# Tuning a minibinder against a surface-adhesin E family protein

Our target is a surface-adhesin E family protein from Noviherbaspirillum humi.

Here is its sequence: MKKALLPNEKLLLIAVFATAPAWASWTQVATHDAADVYVDLATVESVGNSKQLWMLANFKERGQGGELSLRSHIEIDCSQHATRQLKGFGHDEAMGKGQMMFSVFKPGDWKEIEGTTGDAVMKVVCSS

And here is the starting minibinder: MTKEELEEIFKKKGREIDVLELEEDEDDDGRFVTVRFTYKGEPFRVIINVKGLSEEERRKRIEERLEYMIDNPDPAAEVLS

Here is the predicted structure of the unmutated complex.
Amino acid sequence: MKKALLPNEKLLLIAVFATAPAWASWTQVATHDAADVYVDLATVESVGNSKQLWMLANFKERGQGGELSLRSHIEIDCSQHATRQLKGFGHDEAMGKGQMMFSVFKPGDWKEIEGTTGDAVMKVVCSS
Amino acid sequence: MTKEELEEIFKKKGREIDVLELEEDEDDDGRFVTVRFTYKGEPFRVIINVKGLSEEERRKRIEERLEYMIDNPDPAAEVLS
């Protein structure tokens, strides 16, 4: 009720001044069997020999953690073709909306990127 | 349920955890149990909405969510790999 005084779309747009629309933050880069995958291109940073960025996954079926979407700060090692999550947040609605159902602040172990979804993200992030 | 009870439950499952925080709070959106724990030295924080659940139902949900996080600690890498 009172939390609806600032709707999610309005909260996403509050920082809008002249020309920075909040919806431009998520660019869809892949469709996976289980999820549509987005990247926030404005968050891509080079950190050492890696890239760090925010990604979002919209799941087609609710996950066992209660989530329909996942916002993750991830790291990609472009030379090793590998990735890990630095932190992640599961939400019970699409596009990172609704209630947070879990948060993970533990960086994951490096995993090799072996599929077309990860390749699509790497193509966007590692080509710069 | 106490930290020790939750630790004992997981020890019987063969998944020994150290519970660092077990807190319950309520607001307009629901009734939330927050569990901070370690498993094999790795930290986790899980938030479970238990509103409207019986004591047995909330215990089961808490157990299932912790097990899920133990088994799926890096969901982003699973999506990308």

Every structure and every effect on binding described here is a computational prediction, not a measurement.

## 1. Arginine 65 to serine

We compute arginine 65 to serine against the starting design, our running best, and the outcome is flat for binding. From the binder's second helix, Arg65 hydrogen-bonds to the backbone of target Gln64 and Gly65. Serine gives that up, while the binder's third strand shifts its pairing with the target, which may compensate. We keep arginine.

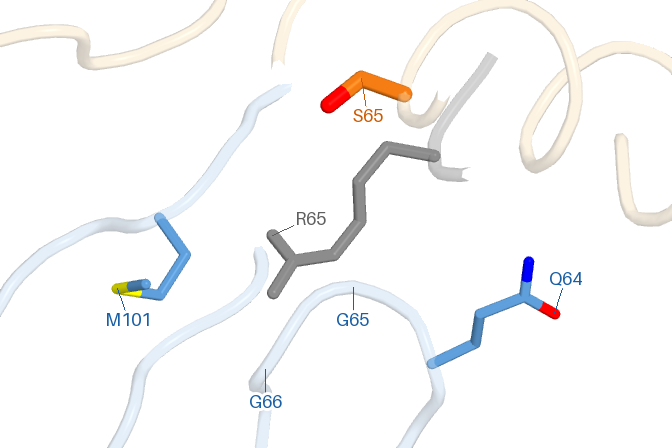
Arginine 65 to serine near target Gln64 and Gly65, with the old side chain gray, the new one orange and target residues blue. Only one of the repeated predictions is pictured each time, with dashes for its possible hydrogen bonds; only those that persist from model to model count as bonds in the text.

## 2. Aspartate 27 to tryptophan, arginine 45 to tryptophan

Benchmarked against the running best, the mutant with both tryptophans ranks lower for predicted binding. Binder Asp27 has no steady partner on the target, whereas Arg45, in the third strand, pairs its backbone with target Ser103. The mutant cannot be placed reliably, so contacts cannot tell us which substitution hurts. We drop both.

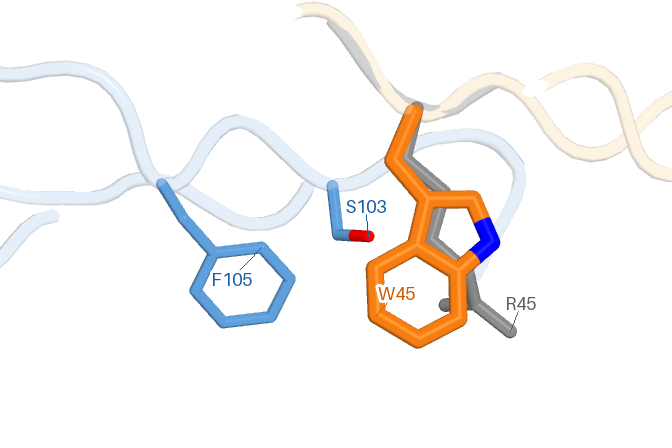
Arginine 45 to tryptophan, laid onto the earlier pose beside target Ser103 and Phe105.

## 3. Arginine 65 to histidine, glutamate 78 to methionine

Probably, the predictions say, this histidine and methionine leave the binder holding the target less tightly. In the running best, Arg65 reaches the target's Gln64 loop, and Glu78, in the third helix, forms a salt bridge with target Lys111. Methionine cannot make that bridge, but without a trustworthy structure the cause stays open. Neither is kept.

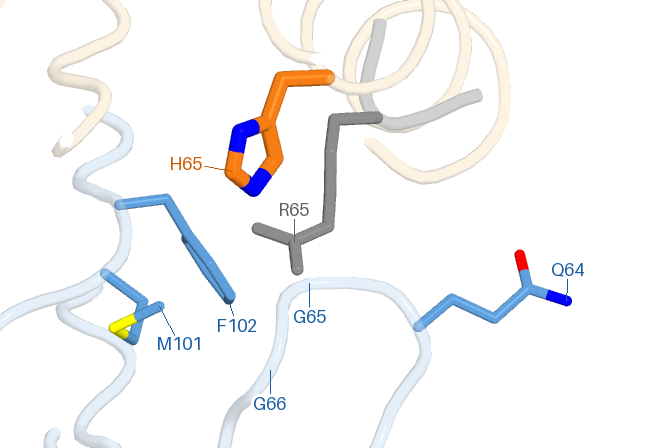
Arginine 65 to histidine near target Gln64, Gly65 and Phe102.

## 4. Tyrosine 68 to histidine, serine 81 to phenylalanine

Bearing His68 and Phe81, the binder is predicted to bind with about the same strength. Tyr68 rests against target Gln64 and Gly65; histidine keeps only Gln64, adding a hydrogen bond. At the binder's tip, where serine only grazes the surface, phenylalanine lies against target Thr83 and Lys111 through Ile113. Binder Asp74 and Ala77 lose their contacts, perhaps cancelling the gain. The running best stands.

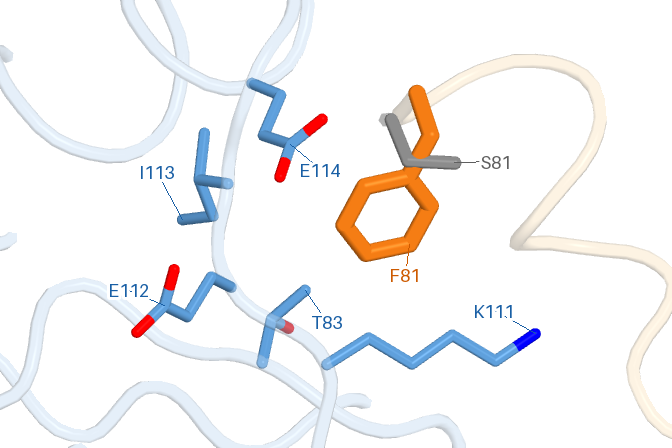
Serine 81 to phenylalanine beside target Thr83 and Lys111 through Glu114.

## 5. Leucine 80 to valine

Computed against the running best, leucine 80 to valine comes out flat for binding. Leu80, in the binder's third helix, nestles among target Met55, Thr83, Gly118 and Val121. The shorter valine reaches only Met55 and Thr83, while binder Ser81 gains a backbone hydrogen bond to target Glu114. Apparently this pocket need not be full. Leucine stays.

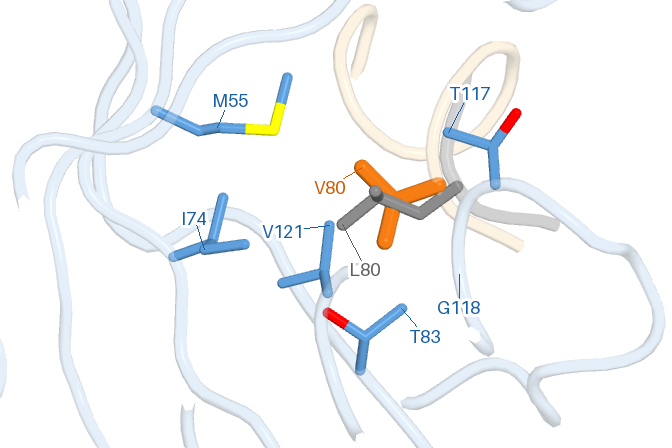
Leucine 80 to valine among target Met55, Thr83, Gly118 and Val121.

## 6. Leucine 80 to glutamine

Set beside the running best, the glutamine 80 mutant ranks about equally for predicted binding. Glutamine keeps leucine's packing against target Met55, Thr83 and Gly118, loses Val121, and hydrogen-bonds to Thr83. That threonine may help a polar group settle into a rather greasy site. Again we keep leucine.

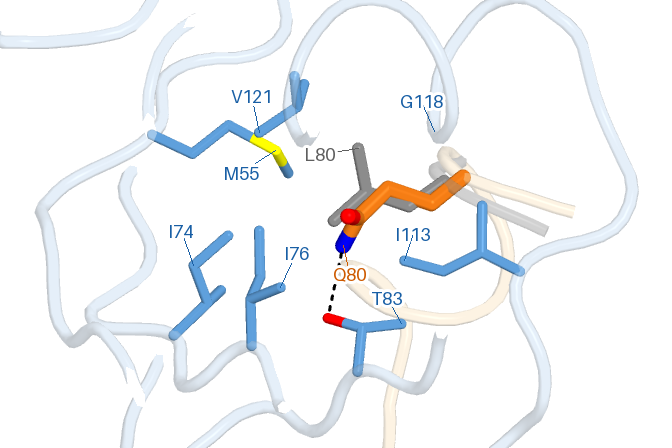
Leucine 80 to glutamine among target Met55, Thr83 and Gly118.

## 7. Phenylalanine 32 to tyrosine, aspartate 74 to alanine, glutamate 78 to aspartate, leucine 80 to aspartate

Together, these substitutions are expected to leave the binder holding on far less tightly. The original residues meet target Gln99, Gln85, Lys111 and the Met55 pocket, respectively. No dependable arrangement emerges for the mutant. Burying a charge at binder position 80 could be costly, but we cannot separate that from the other changes. All are discarded.

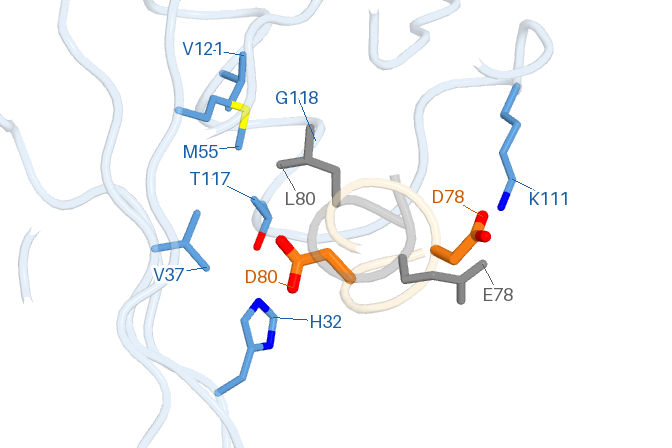
Leucine 80 to aspartate and glutamate 78 to aspartate near target Met55, Lys111 and Val121.

## 8. Glutamate 21 to serine, serine 81 to asparagine

With Ser21 and Asn81, the binder's modelled binding strength is essentially unchanged. Position 21, in its first strand, makes no lasting contact either way. Asparagine turns serine's glancing touch into a hydrogen bond to the backbone of target Glu114, but binder Asp74 lets go of target Gln85, possibly an even trade. Neither goes forward.

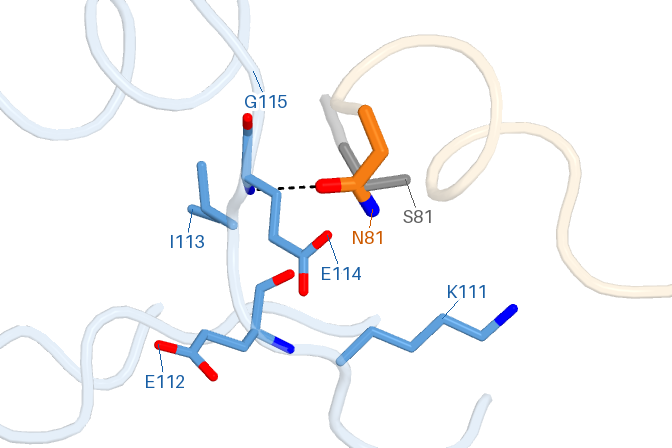
Serine 81 to asparagine beside target Glu112, Glu114 and Gly115.

## 9. Arginine 45 to isoleucine, tyrosine 68 to glutamate

We compute this pair against the running best, and binding comes out level. Ile45 preserves arginine's backbone bond to target Ser103 and adds packing against Met100, so the strand pairing does not require arginine. Glu68 gives up tyrosine's packing and merely brushes target Gln64. A gain may be masking a loss, and we leave both behind.

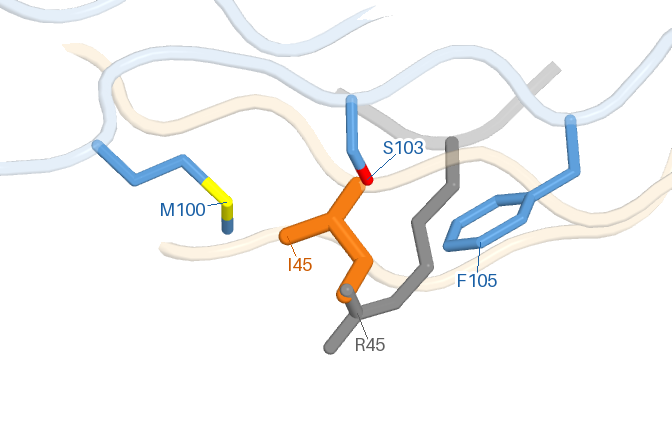
Arginine 45 to isoleucine near target Met100, Ser103 and Phe105.

## 10. Proline 43 to histidine, proline 73 to glutamate, proline 75 to arginine, leucine 80 to glycine

Against the running best, this mutant ranks far lower for predicted binding. Beforehand, binder Pro43 and Pro73 skim the target, Pro75 sits against target Leu70, and Leu80 occupies its pocket. Afterwards, the binder's placement is uncertain. Removing prolines and adding glycine generally loosens a backbone, which is a plausible explanation here, though untested. We keep none of them.

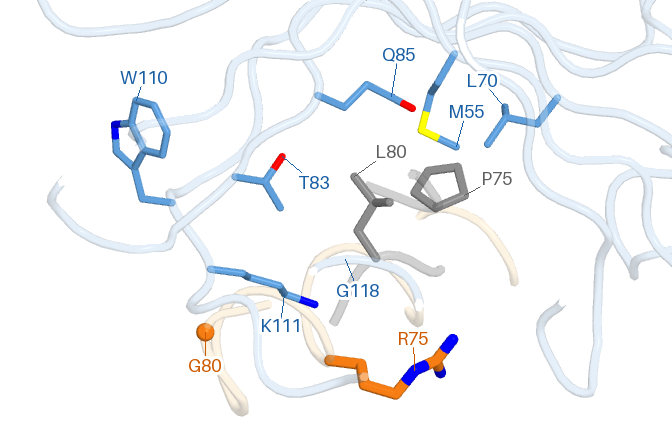
Leucine 80 to glycine and proline 75 to arginine, laid onto the earlier pose near target Met55, Leu70 and Thr83.

## 11. Aspartate 29 to tryptophan, arginine 45 to tyrosine, methionine 69 to tyrosine, alanine 76 to tyrosine

By prediction, these aromatic substitutions leave the binder gripping the target far less tightly. Binder Asp29 has no regular contact, but Arg45 pairs with target Ser103, Met69 leans on Phe102, and Ala76 lies against Gln85. Large rings might crowd those sites, although we have no reliable complex in which to check. The running best is unchanged.

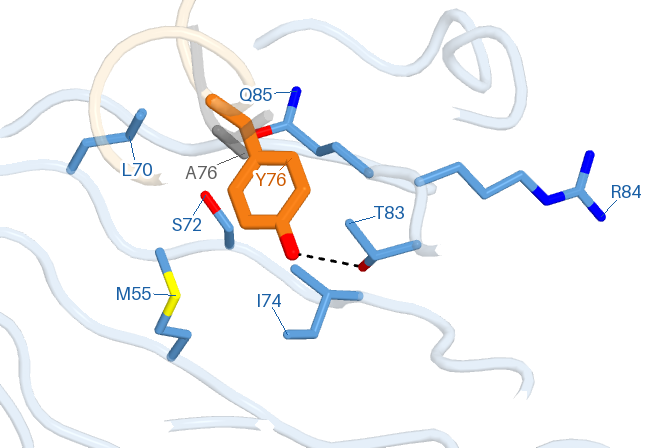
Alanine 76 to tyrosine near target Leu70, Ser72, Thr83 and Gln85.

## 12. Leucine 80 to phenylalanine

Carrying phenylalanine at 80, the binder is predicted to bind about as strongly as before. The ring retains leucine's packing partners and also reaches target Ile74 and Ile113, while binder Val79 moves from target Phe59 to Val37 and Met55. Notice that a fuller pocket brings no evident benefit. Leucine remains.

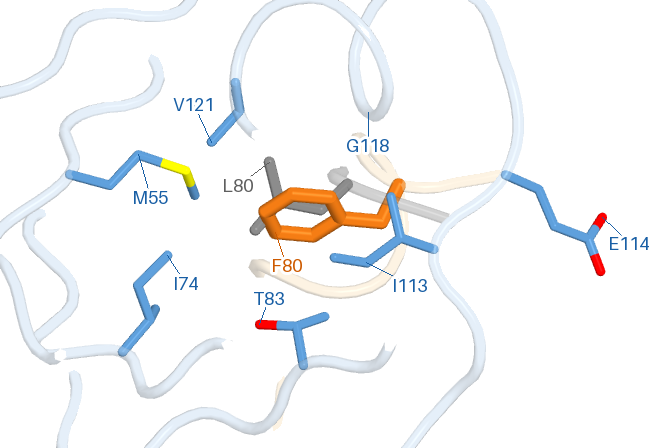
Leucine 80 to phenylalanine among target Met55, Ile74, Ile113 and Val121.

## 13. Serine 81 to glutamine

For serine 81 to glutamine versus the running best, the computed effect on binding is flat. Where serine hardly engages, Gln81 hydrogen-bonds to the target backbone at Glu112 and Glu114 through Thr116, though binder Ala77 loses target Lys111. Bonds at a chain end may do little more than replace bonds to water. We keep serine.

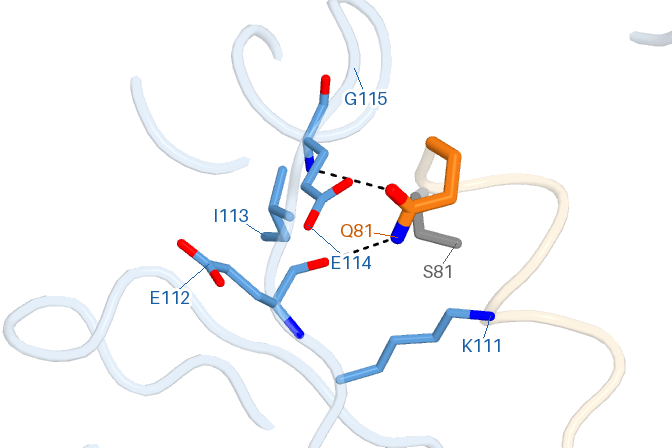
Serine 81 to glutamine beside target Glu112, Glu114 and Gly115.

## 14. Arginine 45 to lysine, methionine 69 to leucine

Benchmarked against the running best, the mutant with Lys45 and Leu69 ranks higher for predicted binding. Lysine trades arginine's backbone bond with target Ser103 for packing against Phe105. In the binder's second helix, leucine keeps methionine's contact with target Phe102 and adds Val104. Better coverage of this hydrophobic target strand may explain the gain, though we cannot credit either substitution alone. This becomes the running best.

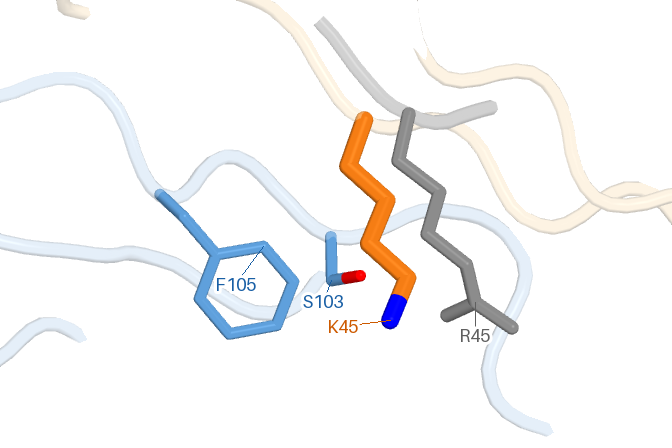
Arginine 45 to lysine beside target Ser103 and Phe105.

## 15. Glutamate 42 to aspartate

Probably, going by the computation, glutamate 42 to aspartate leaves the binder holding the target more tightly. Either residue, in the binder's third strand, lies against target Lys106, but glutamate also comes close to target Asp109. The shorter side chain plausibly eases that repulsion. Next door, binder Pro43 gains a backbone bond to target Phe105, and binder Phe44 meets target Val104. We carry aspartate forward.

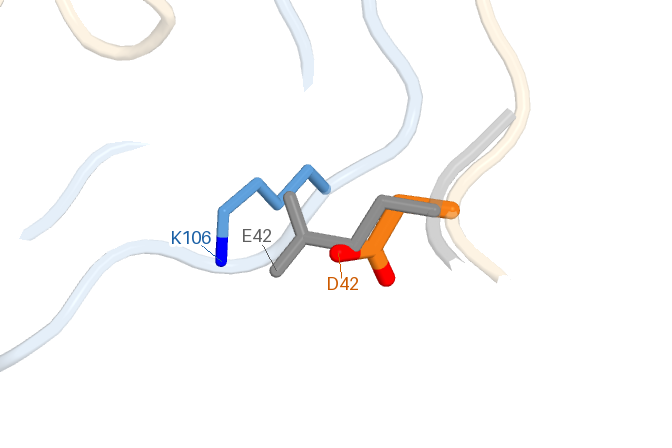
Glutamate 42 to aspartate beside target Lys106, with the old binder laid onto the new pose.

## 16. Phenylalanine 10 to methionine, arginine 65 to glutamine

Bearing Met10 and Gln65, the binder is predicted to bind far more strongly. Position 65 leaves the target's Gln64 loop for Phe102, and the whole binder shifts. Its Lys45 takes over from Pro43 in backbone pairing with target Phe105, its Phe32 meets target Met100, and its Phe44 moves from target Val104 to Lys106. Position 10, in the first helix, has no steady target contact before or after, yet could act through the binder's own packing. Both substitutions enter the running best.

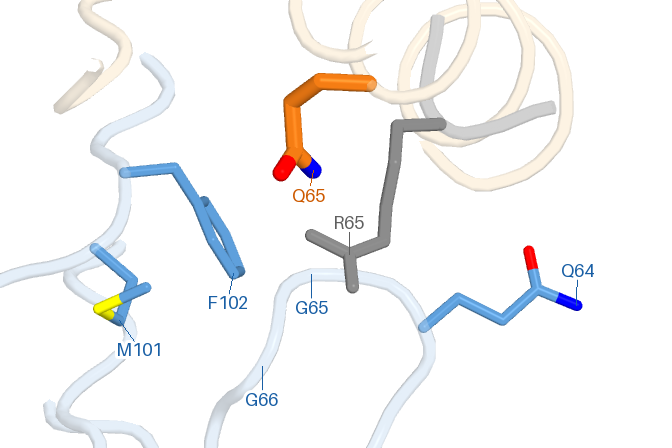
Arginine 65 to glutamine near target Gln64, Gly65 and Phe102.

## 17. Phenylalanine 44 to tyrosine, proline 75 to leucine, glutamate 78 to lysine, serine 81 to asparagine

We compute these substitutions against the running best, and the outcome is positive for binding. Tyr44 stays on target Lys106. Leu75 keeps proline's contact with target Leu70 and adds Phe102, while Asn81 bonds to the target backbone at Glu114 as well as Glu112. Binder Tyr68 also gains a hydrogen bond to target Glu67. Lys78 forfeits the salt bridge to target Lys111, so that bridge seems dispensable here. We cannot divide the credit, and the whole set goes forward.

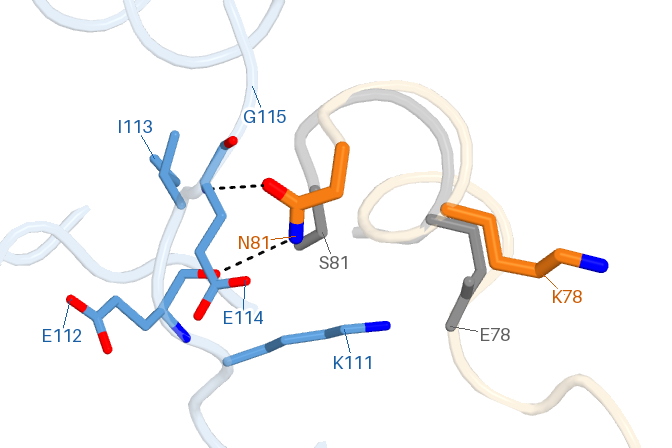
Serine 81 to asparagine and glutamate 78 to lysine, with target Lys111 through Gly115.

## 18. Leucine 80 to serine

Compared with the running best, the serine 80 mutant ranks about equally for predicted binding. Serine retains the backbone bond to target Gly118 but loses all of leucine's packing, and binder Val79 slides from target Ala57 and Phe59 to Val37. The contacts do not explain why this costs so little. We keep leucine.

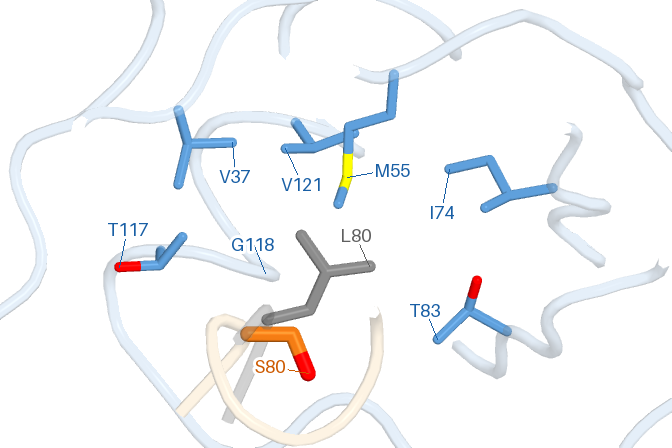
Leucine 80 to serine among target Met55, Thr83, Gly118 and Val121.

## What this target wants from a binder

The best design overall is mutant 17, which includes the substitutions from mutants 14, 15 and 16 and ranks far above the start for predicted binding.

Here is its sequence: MTKEELEEIMKKKGREIDVLELEEDEDDDGRFVTVRFTYKGDPYKVIINVKGLSEEERRKRIEEQLEYLIDNPDLAAKVLN

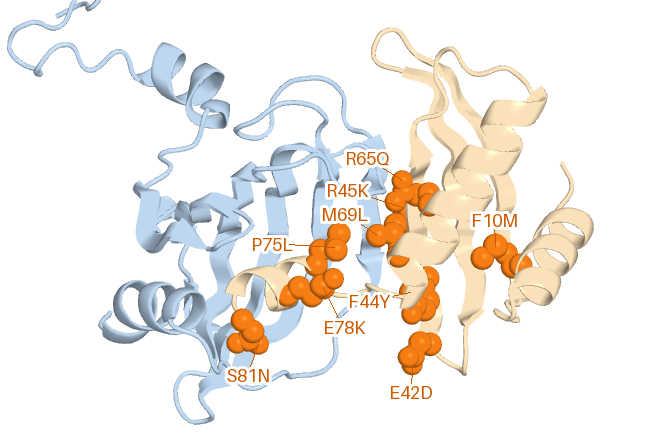
The final complex, with the target pale blue, the binder pale orange and side chains that differ from the start as orange spheres.

The predictions favor a binder that covers the target's stretch from Met100 to Lys106. Binder Lys45, Ile47 and Asn49 pair their backbones with target Phe105, Ser103 and Met101. Binder Gln65, Tyr68, Leu69 and Leu75 gather around target Phe102, suggesting a preference for uncharged side chains there, with aliphatic ones at 69 and 75. At binder position 42, the predictions favor a short acid, which ends up in a salt bridge with target Lys106. That is the only gain traced to a single substitution.

Further along, binder Pro73, Asp74 and Ala76 engage target Gln85, and binder Leu80 sits in the target's Met55 pocket. That pocket is forgiving: valine, glutamine, phenylalanine and serine all do about as well as leucine. Extra contacts from binder position 81 alone bring no predicted gain either.

What to avoid is less certain, because every loss involves several substitutions. The predictions disfavor combinations that put large aromatics at binder position 45, with or without others at 69 and 76, that place aspartate at 80, that strip several prolines while adding glycine, or that pair histidine at 65 with methionine at 78.